# Reading an antibody interface on a Sphingobium nucleotidyl transferase domain

The target is a polymerase nucleotidyl transferase domain-containing protein from Sphingobium, and the sequence here may be just one domain of it. The site spans a largely hydrophobic helix and the neighboring loops and strand, which carry charged side chains. The binder is an antibody Fv.

Target sequence: MTREEAIARIKPHEAELRAAGITSLALFGSVARGEARADSDVDLMCEIDSNSRMGLLEFIGVQLQLADFMQNPVDLVERAAMRPRIRAAAESDMVAIF

Starting Fv: VH: EVQLLESGGGLVQPGGSLRLSCAASGFAINRYYMMWVRQAPGKGLEWVSGINGSRGSTVYADSVKGRFTISRDNSKNTLYLQMNSLRAEDTAVYYCAYWYIDRDSGTPGWIWGQGTMVTVSS VL: DIQMTQSPSTLSASVGDRVTITCRASQSIYSHLAWYQQKPGKAPKLLIYKASTLQSGVPSRFSGSGSGTEFTLTISSLQPDDFATYYCQQDYSGITFGQGTKVEIK

Computed backbone of the complex, before any changes:
């Protein structure tokens, strides 16, 4: 999956994702760098509204929903939950979707 | 047909080790949040561990941290639980499971395996 | 860890009775609570999620209510198929289950 295809599949769903509590969403990793293989997952980094009170199973539900939009496996990570060095690496590669 | 089949249970002495397997068919395990949940005889359910997404990030209940390791082999479509330093209180039926959302109805749920019994006794 | 405490531990009831089971969380979990039914030798069955939403295929005699720290599962008219053990489960911070409530024939 190309970076452009990933953005095109997710962008139409921005309002729905914001309603679920996602305040930002970005590609990182191999898809964001344009280095994805056919079997590559899609790495997504999000920020979550502090007032959303999102639980674990809701978060997993959003990840499954994103995988459905993409028709591709997705690995969703909250920015605040990333270790600092891993977060910095992801931020250096990231491509914002919204 | 989706199936989860646990194996590797048995009788082991305290301090011993076992590796549980959960063979999955009908879906790819790296797409889902896979979990181990256990139930001691006559007792309630206890979540043990989970592994999320294709990167395989892991989380553990406090009762098993440092002793148990969740892992998977995507080429074999199999989830594992390595259990070390076993104690009598680890005696339970161990289930593998995953959380899903039905695409058509939006309805959530768990898919459970049949369980495998682990008995820790001298 | 968020602790979930159910009451009662065991409840004796007759067919047709109204049954009420409570679940208390050690801190607010808002509405991130599920109820499960488990019969001997079977995996748990999801009855209710998000505190009050009935799972597809679950009879309407089951209902859930509550938010914050106190939650209730109600069976309006107990049927023979409802004799089982019931668990609450939170997913707000990690996953934890209540210790279970066994509903037995009086």
């Amino acid at each position: 999956m190309t970076r452009e295809e990933a953005i095109a599949r997710i962008k139409p769903h921005e309002a729905e994702l914001r309603a679920a509590g996602i305040t930002s969403l970005a590609l990182f990793g191999s898809v964001a760098r344009g280095e994805a293989r056919a079997d590559s997952d899609v790495d997504l980094m999000c920020e979550i509204d502090s007032n959303s009170r999102m639980g674990l199973l809701e978060f997993i539900g959003v990840q499954l929903q994103l995988a459905d939009f993409m028709q591709n496996p997705v690995d969703l990570v909250e920015r605040a939950a990333m270790r600092p060095r891993i977060r910095a690496a992801a931020e250096s590669d990231m491509v914002a979707i919204f | 047909e989706v199936q989860l089949l646990e194996s590797g249970g048995g009788l082991v002495q305290p301090g011993g080790s076992l590796r549980l397997s959960c063979a999955a068919s009908g879906f790819a395990i790296n797409r889902y949040y896979m979990m181990w949940v256990r139930q001691a005889p006559g007792k309630g359910l206890e979540w043990v561990s989970g592994i999320n997404g294709s990167r395989g990030s892991t989380v553990y209940a406090d009762s098993v941290k440092g002793r148990f390791t969740i892992s998977r082999d995507n080429s074999k479509n199999t989830l594992y639980l390595q259990m070390n330093s076993l104690r009598a209180e680890d005696t339970a039926v161990y289930y593998c499971a995953y959380w899903y959302i039905d695409r058509d109805s939006g309805t959530p749920g768990w898919i459970w395996g049949q369980g495998t019994m682990v008995t820790v006794s001298s | 860890d968020i602790q979930m405490t159910q009451s009662p531990s065991t409840l004796s009831a007759s067919v047709g009775d109204r049954v009420t089971i409570t679940c208390r969380a050690s801190q607010s979990i808002y509405s991130h609570l599920a109820w499960y039914q488990q019969k001997p030798g079977k995996a748990p069955k999801l009855l209710i999620y998000k505190a009050s939403t009935l799972q597809s295929g679950v009879p309407s005699r089951f209902s859930g209510s509550g938010s914050g720290t106190e939650f209730t599962l109600t069976i309006s008219s107990l049927q023979p198929d409802d004799f089982a053990t019931y668990y609450c489960q939170q997913d707000y911070s990690g996953i934890t289950f209540g210790q279970g409530t066994k509903v037995e024939i009086k």

All structures and binding outcomes below come from computation, and none has been measured. H: and L: mark the binder's heavy and light chains, and residues without a prefix belong to the target. Numbering is sequential along each chain. Each variant is built on and compared with the reference, the best design so far.

## 1. What does L:His32→Tyr + L:Gln89→Val do?

L:His32, in CDR-L1, hydrogen-bonds to the backbone of Arg53 and lies against Gly55. L:Gln89, in CDR-L3, only grazes Leu57.

The variant underperforms badly in silico and is dropped. With no reliable pose, there are no new contacts to read, and this pair alone cannot show which substitution is responsible.

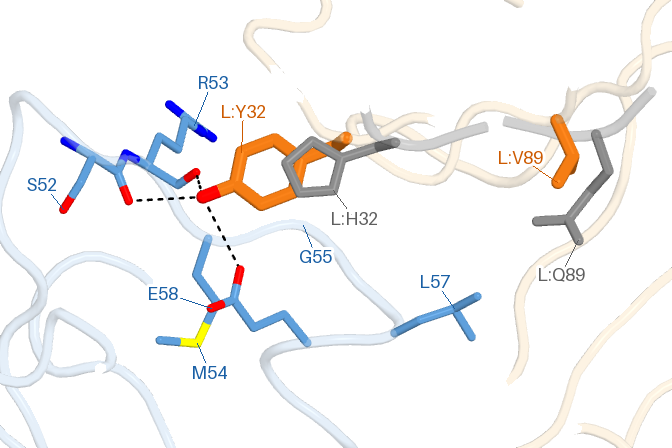
L:His32→Tyr + L:Gln89→Val near Arg53, Gly55 and Leu57, with old side chains in gray, new ones in orange and target residues in blue. Dashes in these pictures mark polar contacts in a single prediction; the text counts only contacts that most of the models share.

## 2. How does H:Gly53→Arg fare?

H:Gly53, in CDR-H2, has no side chain and makes only faint contact with Asp75.

The variant is predicted to bind more tightly and becomes the reference. H:Arg53 forms salt bridges with Asp41 and Asp75 and a hydrogen bond to the Val74 backbone. H:Arg55 gives up its packing and backbone hydrogen bond with Asp75, while L:Ile95 gains contact with Leu57. A long, positive side chain probably suits this spot because it can reach both carboxylates.

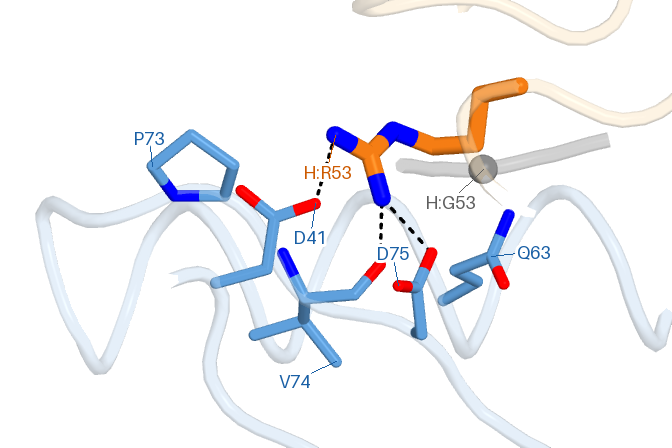
H:Gly53→Arg beside Asp41, Val74 and Asp75.

## 3. What follows from H:Asn30→Arg + H:Arg53→Thr?

H:Asn30, in CDR-H1, has no stable contact with the target. H:Arg53 engages Asp41, Asp75 and the Val74 backbone.

The predicted effect is neutral, so the reference stays. H:Thr53 makes no lasting contact, but H:Arg30 pairs with Asp41 and H:Arg55 with Asp75. Other arginines appear to cover the acidic patch in place of the one removed.

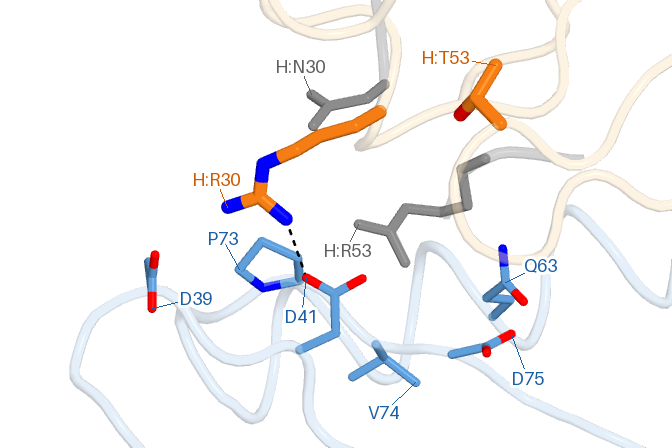
H:Asn30→Arg + H:Arg53→Thr near Asp41, Val74 and Asp75.

## 4. What is the effect of H:Asp104→Arg?

H:Asp104 sits in CDR-H3 without any persistent target contact.

The variant performs about like the reference in silico and is not kept. The arginine finds no partner either, and H:Ile101 loses its packing against Leu64. Reversing a charge that touches nothing seems to matter little here.

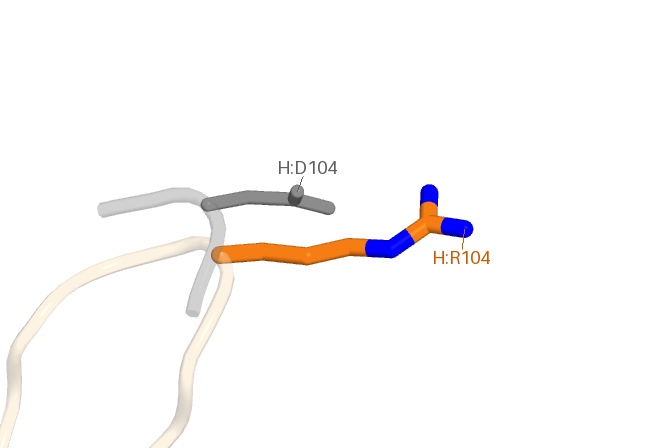
H:Asp104→Arg, with no target residue close enough to draw.

## 5. How does H:Arg31→Lys + H:Asp104→Arg + L:His32→Tyr compare?

H:Arg31, in CDR-H1, brushes Leu64 and Pro73, and H:Asp104 has no regular partner. L:His32 hydrogen-bonds to the backbone of Arg53 and Gly55 and rests on Met54 and Gly55.

The combination is computed to be favorable, and all three substitutions enter the reference. L:Tyr32 keeps the bond to Arg53, packs along Arg53, Met54, Gly55 and Glu58, and hydrogen-bonds to Glu58. H:Lys31 only skims Leu64, and H:Arg104 stays out of contact.

The larger ring and its hydroxyl offer a plausible explanation, although the tyrosine is not tested alone. Its presence here also makes L:Gln89→Val the likelier problem in variant 1.

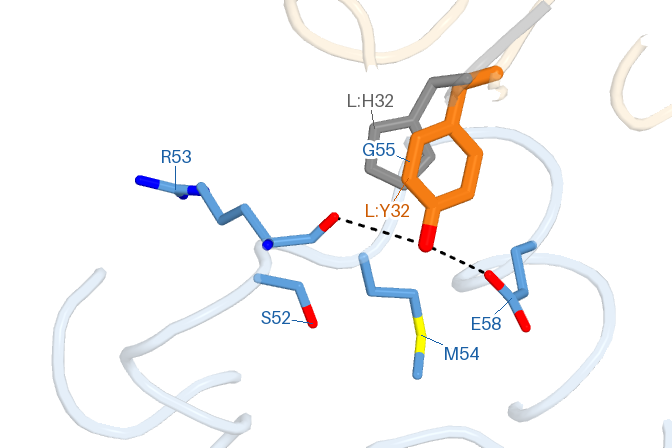
L:His32→Tyr beside Arg53, Met54, Gly55 and Glu58.

## 6. What happens with H:Trp99→Phe + H:Trp110→Ile?

Both CDR-H3 tryptophans press against Leu57. H:Trp99 also covers Ile60 and hydrogen-bonds to the Leu57 backbone.

Predicted binding is much weaker, and the reference is unchanged. The complex has no dependable pose. Shrinking both side chains may leave Leu57 poorly enclosed, but their separate roles are not resolved here.

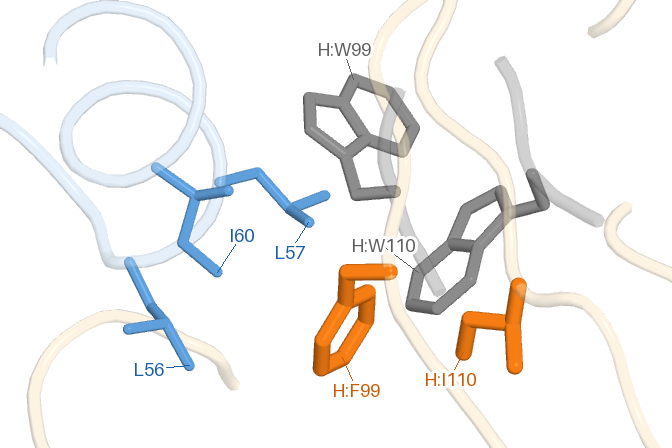
H:Trp99→Phe + H:Trp110→Ile near Leu56, Leu57 and Ile60.

## 7. Where does H:Asn52→Tyr + H:Ile101→Gln lead?

H:Asn52, in CDR-H2, hydrogen-bonds to Gln63. H:Ile101, in CDR-H3, lies on the helix at Gly61.

The predicted effect is strongly negative, and the pair is discarded. H:Tyr52 loses the hydrogen bond and merely brushes Leu56, H:Gln101 only grazes Gly61 and Leu64, and L:Ile95 loses contact with Leu57. A bulky ring may fit poorly at one position and a polar amide at the other, and either could account for the result.

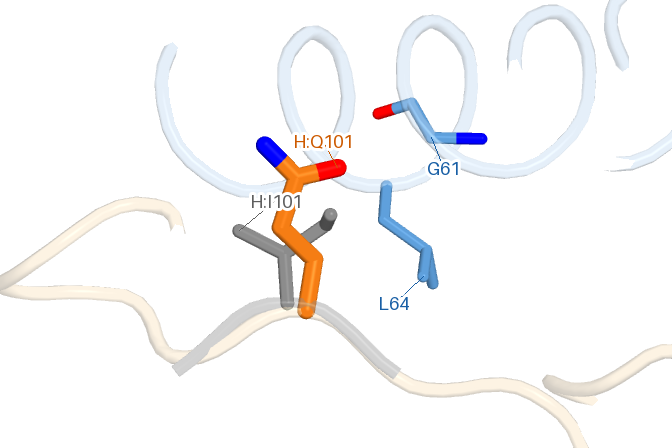
H:Ile101→Gln near Gly61 and Leu64.

## 8. What does H:Tyr33→Phe + H:Trp99→Phe + L:Tyr92→Ser do?

H:Tyr33, in CDR-H1, covers Leu56 and Ile60. H:Trp99 covers Leu57 and Ile60 and bonds to the Leu57 backbone. L:Tyr92, in CDR-L3, leans on Arg53.

The variant is predicted to bind about as tightly as the reference, which stays. Both phenylalanines preserve the packing, though the backbone bond is gone. L:Ser92 hardly reaches Gly55, while L:Tyr30 takes up contact with Arg53.

The heavy-chain rings seem to matter more than their polar groups. Since H:Phe99 is tolerated here, suspicion in variant 6 shifts toward H:Trp110→Ile, alone or in combination.

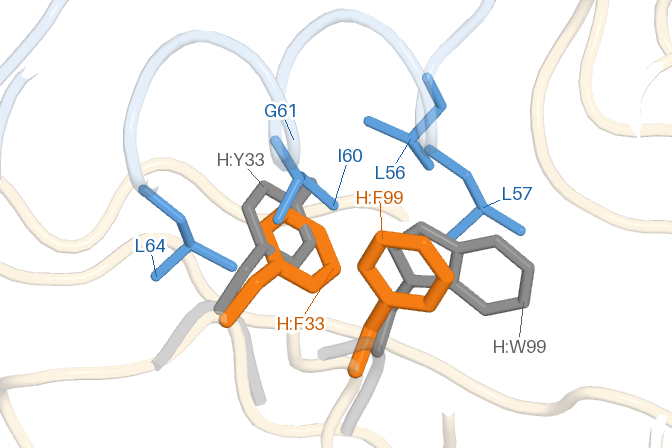
H:Tyr33→Phe + H:Trp99→Phe beside Leu56, Leu57 and Ile60.

## 9. How does H:Arg53→Thr fare?

H:Arg53 bridges Asp41 and Asp75 and bonds to the Val74 backbone.

This substitution is computed to be highly unfavorable, so the arginine stays. No convincing pose emerges. Threonine is short and uncharged, and presumably cannot hold the acidic patch. Variant 3 tolerates it on an earlier reference, probably because H:Arg30 is there to compensate.

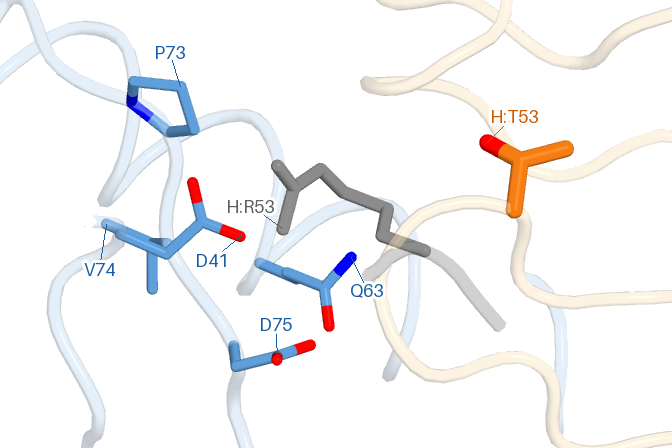
H:Arg53→Thr near Asp41, Val74 and Asp75.

## 10. What follows from H:Ser54→Lys + H:Trp99→Ile?

H:Ser54, in CDR-H2, hydrogen-bonds to Asp41. H:Trp99 packs against Leu57 and Ile60 and bonds to the Leu57 backbone.

The variant falls far below the reference in silico and is set aside. Its pose is too uncertain to interpret. Isoleucine lacks the flat face shared by tryptophan and phenylalanine, and lysine might crowd H:Arg53, but neither idea is tested separately.

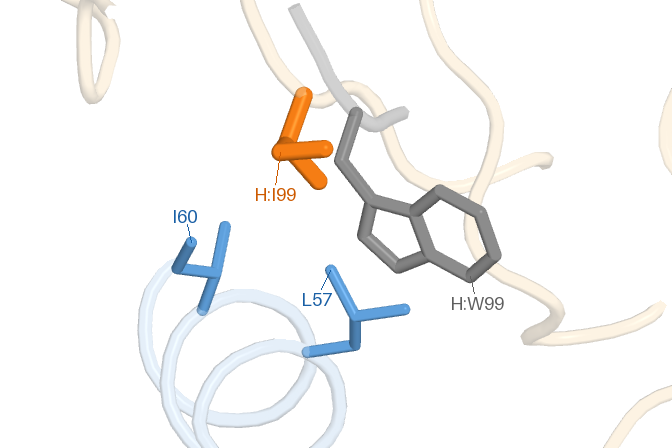
H:Trp99→Ile near Leu57 and Ile60.

## 11. What is the effect of H:Asn30→Arg + H:Gly56→Ser?

Neither H:Asn30 in CDR-H1 nor H:Gly56 in CDR-H2 makes sustained contact with the target.

The variant outperforms the reference in silico and replaces it. Neither new side chain makes a stable contact. Meanwhile, the hydrogen bonds from H:Asn52 to Gln63 and H:Ser54 to Asp41 disappear, as does the salt bridge from H:Arg55 to Asp43. The contacts do not explain this gain.

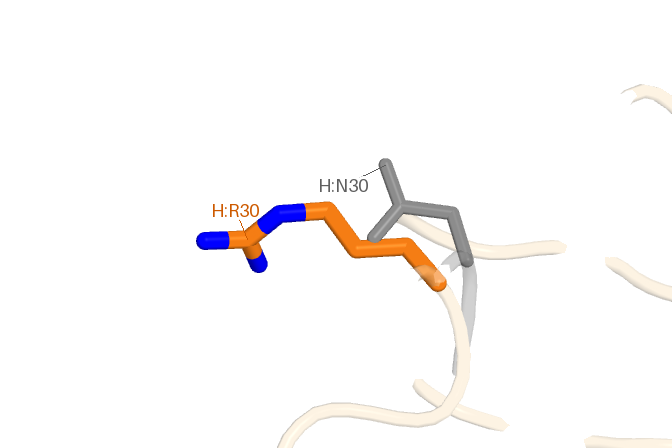
H:Asn30→Arg, with no target residue near enough to show.

## 12. How does H:Tyr32→Gln + H:Tyr33→Ile + L:Ile95→Thr compare?

H:Tyr32, in CDR-H1, rests on Leu64, and H:Tyr33 on Leu56 and Ile60. L:Ile95, in CDR-L3, meets Leu56 and Leu57.

The variant is predicted to bind far more weakly and is not adopted. It yields no trustworthy pose. All three replacements are smaller or more polar, so together they probably strip too much cover from the helix's hydrophobic face.

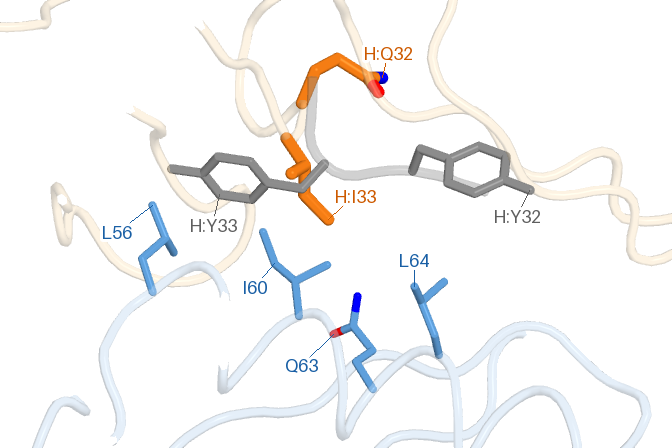
H:Tyr32→Gln + H:Tyr33→Ile near Leu56, Ile60 and Leu64.

## 13. What happens with H:Ile101→Ser?

H:Ile101 packs against Gly61 and Leu64.

The predicted effect is negative, and the isoleucine is retained. Serine makes only slight contact with either residue. L:Tyr32 gains a hydrogen bond to Glu58, and L:Asp91 no longer sits close to that like charge, but these changes do not make up the loss. Glycine leaves an open patch on the helix, which a bulky nonpolar side chain probably fills best.

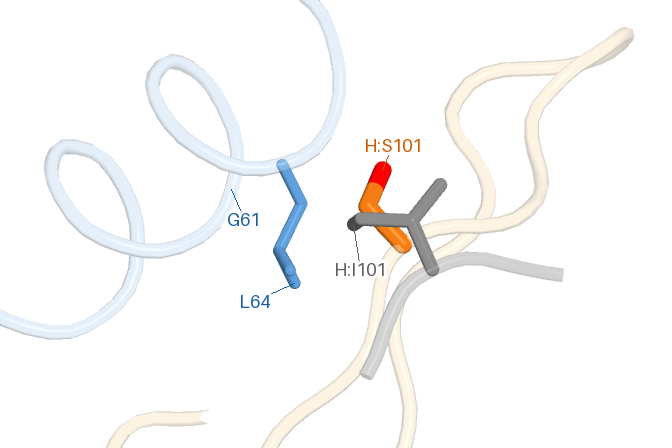
H:Ile101→Ser beside Gly61 and Leu64.

## 14. Where does H:Trp99→Val + L:Lys50→Asp lead?

H:Trp99 holds Leu57 and Ile60 and bonds to the Leu57 backbone. L:Lys50, in CDR-L2, lies against Glu58.

The pair is computed to be very unfavorable, and the reference stands. The pose shifts. H:Val99 still touches Leu57 and Ile60, but L:Asp50 has no stable contact, and H:Tyr32 and H:Tyr33 lose their packing on the helix. New hydrogen bonds from CDR-H2 to Asp75 and Arg83 do not compensate. The lost ring, repulsion from Glu58, or both may drive the shift.

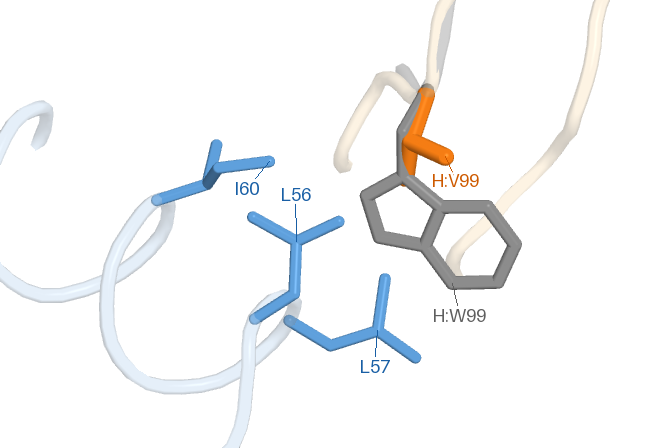
H:Trp99→Val near Leu56, Leu57 and Ile60, with the old binder laid onto the new pose.

## 15. What does H:Arg55→Gly + H:Ile101→Ser + L:Tyr32→Asp do?

H:Arg55, in CDR-H2, has no steady partner in this reference. H:Ile101 covers Gly61 and Leu64. L:Tyr32 bonds to the Arg53 backbone and packs along Arg53, Met54, Gly55 and Glu58.

The variant underperforms in silico and is not kept. H:Gly55 makes no lasting contact, H:Ser101 just brushes Leu64, and L:Asp32 trades the ring's contacts for a negative charge beside Glu58. L:Tyr92 loses Arg53, while L:Lys50 gains a salt bridge to Glu58 and H:Arg103 packs against Asp68. H:Ile101→Ser is already unfavorable in silico alone, so any added cost from the other substitutions is uncertain.

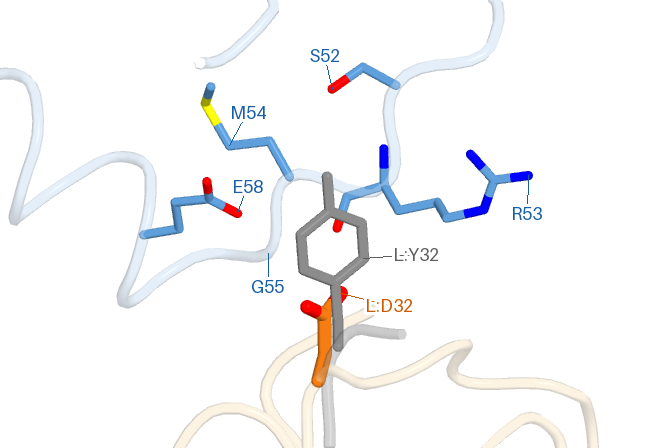
L:Tyr32→Asp near Arg53, Met54, Gly55 and Glu58.

## The best design and what the target favors

The best design is variant 11, which carries H:Asn30→Arg + H:Arg31→Lys + H:Gly53→Arg + H:Gly56→Ser + H:Asp104→Arg + L:His32→Tyr. It is predicted to bind much more tightly than the starting Fv, with moderate confidence in the modelled interface.

Final Fv: VH: EVQLLESGGGLVQPGGSLRLSCAASGFAIRKYYMMWVRQAPGKGLEWVSGINRSRSSTVYADSVKGRFTISRDNSKNTLYLQMNSLRAEDTAVYYCAYWYIDRRSGTPGWIWGQGTMVTVSS VL: DIQMTQSPSTLSASVGDRVTITCRASQSIYSYLAWYQQKPGKAPKLLIYKASTLQSGVPSRFSGSGSGTEFTLTISSLQPDDFATYYCQQDYSGITFGQGTKVEIK

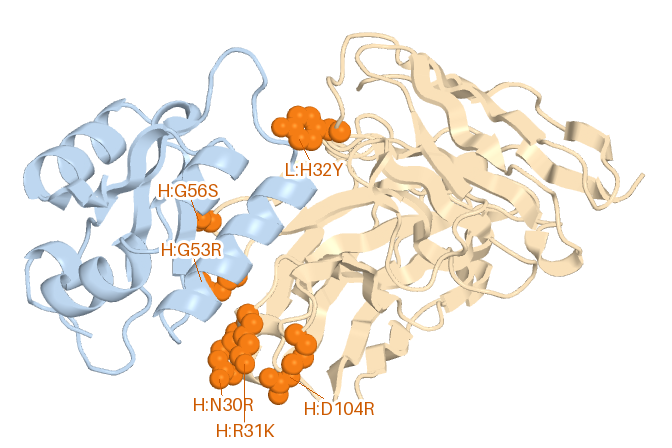
The final complex, with the target in pale blue, the binder in pale orange and side chains that differ from the start as orange spheres.

The predictions favor broad nonpolar cover over Leu56, Leu57, Ile60, Gly61 and Leu64. Aromatic rings at H:32, H:33, H:99 and H:110 provide it, together with isoleucines at H:101 and L:95. Phenylalanine appears acceptable at H:33 and H:99, and only H:101 in this group is tested alone.

Around that core, they favor arginine at H:53 for Asp41 and Asp75, and a tyrosine at L:32 along the loop leading to Glu58. H:Arg103 pairs with Asp68, and L:Asp91 hydrogen-bonds to the backbone of Leu56 and Leu57, but neither is varied.

The computed results argue against small or polar replacements over the helix, and against removing H:Arg53 without another arginine to cover the acidic patch. More tentatively, since these changes come only in combinations, they discourage aliphatic side chains at H:99, valine at L:89 and new negative charges near Glu58.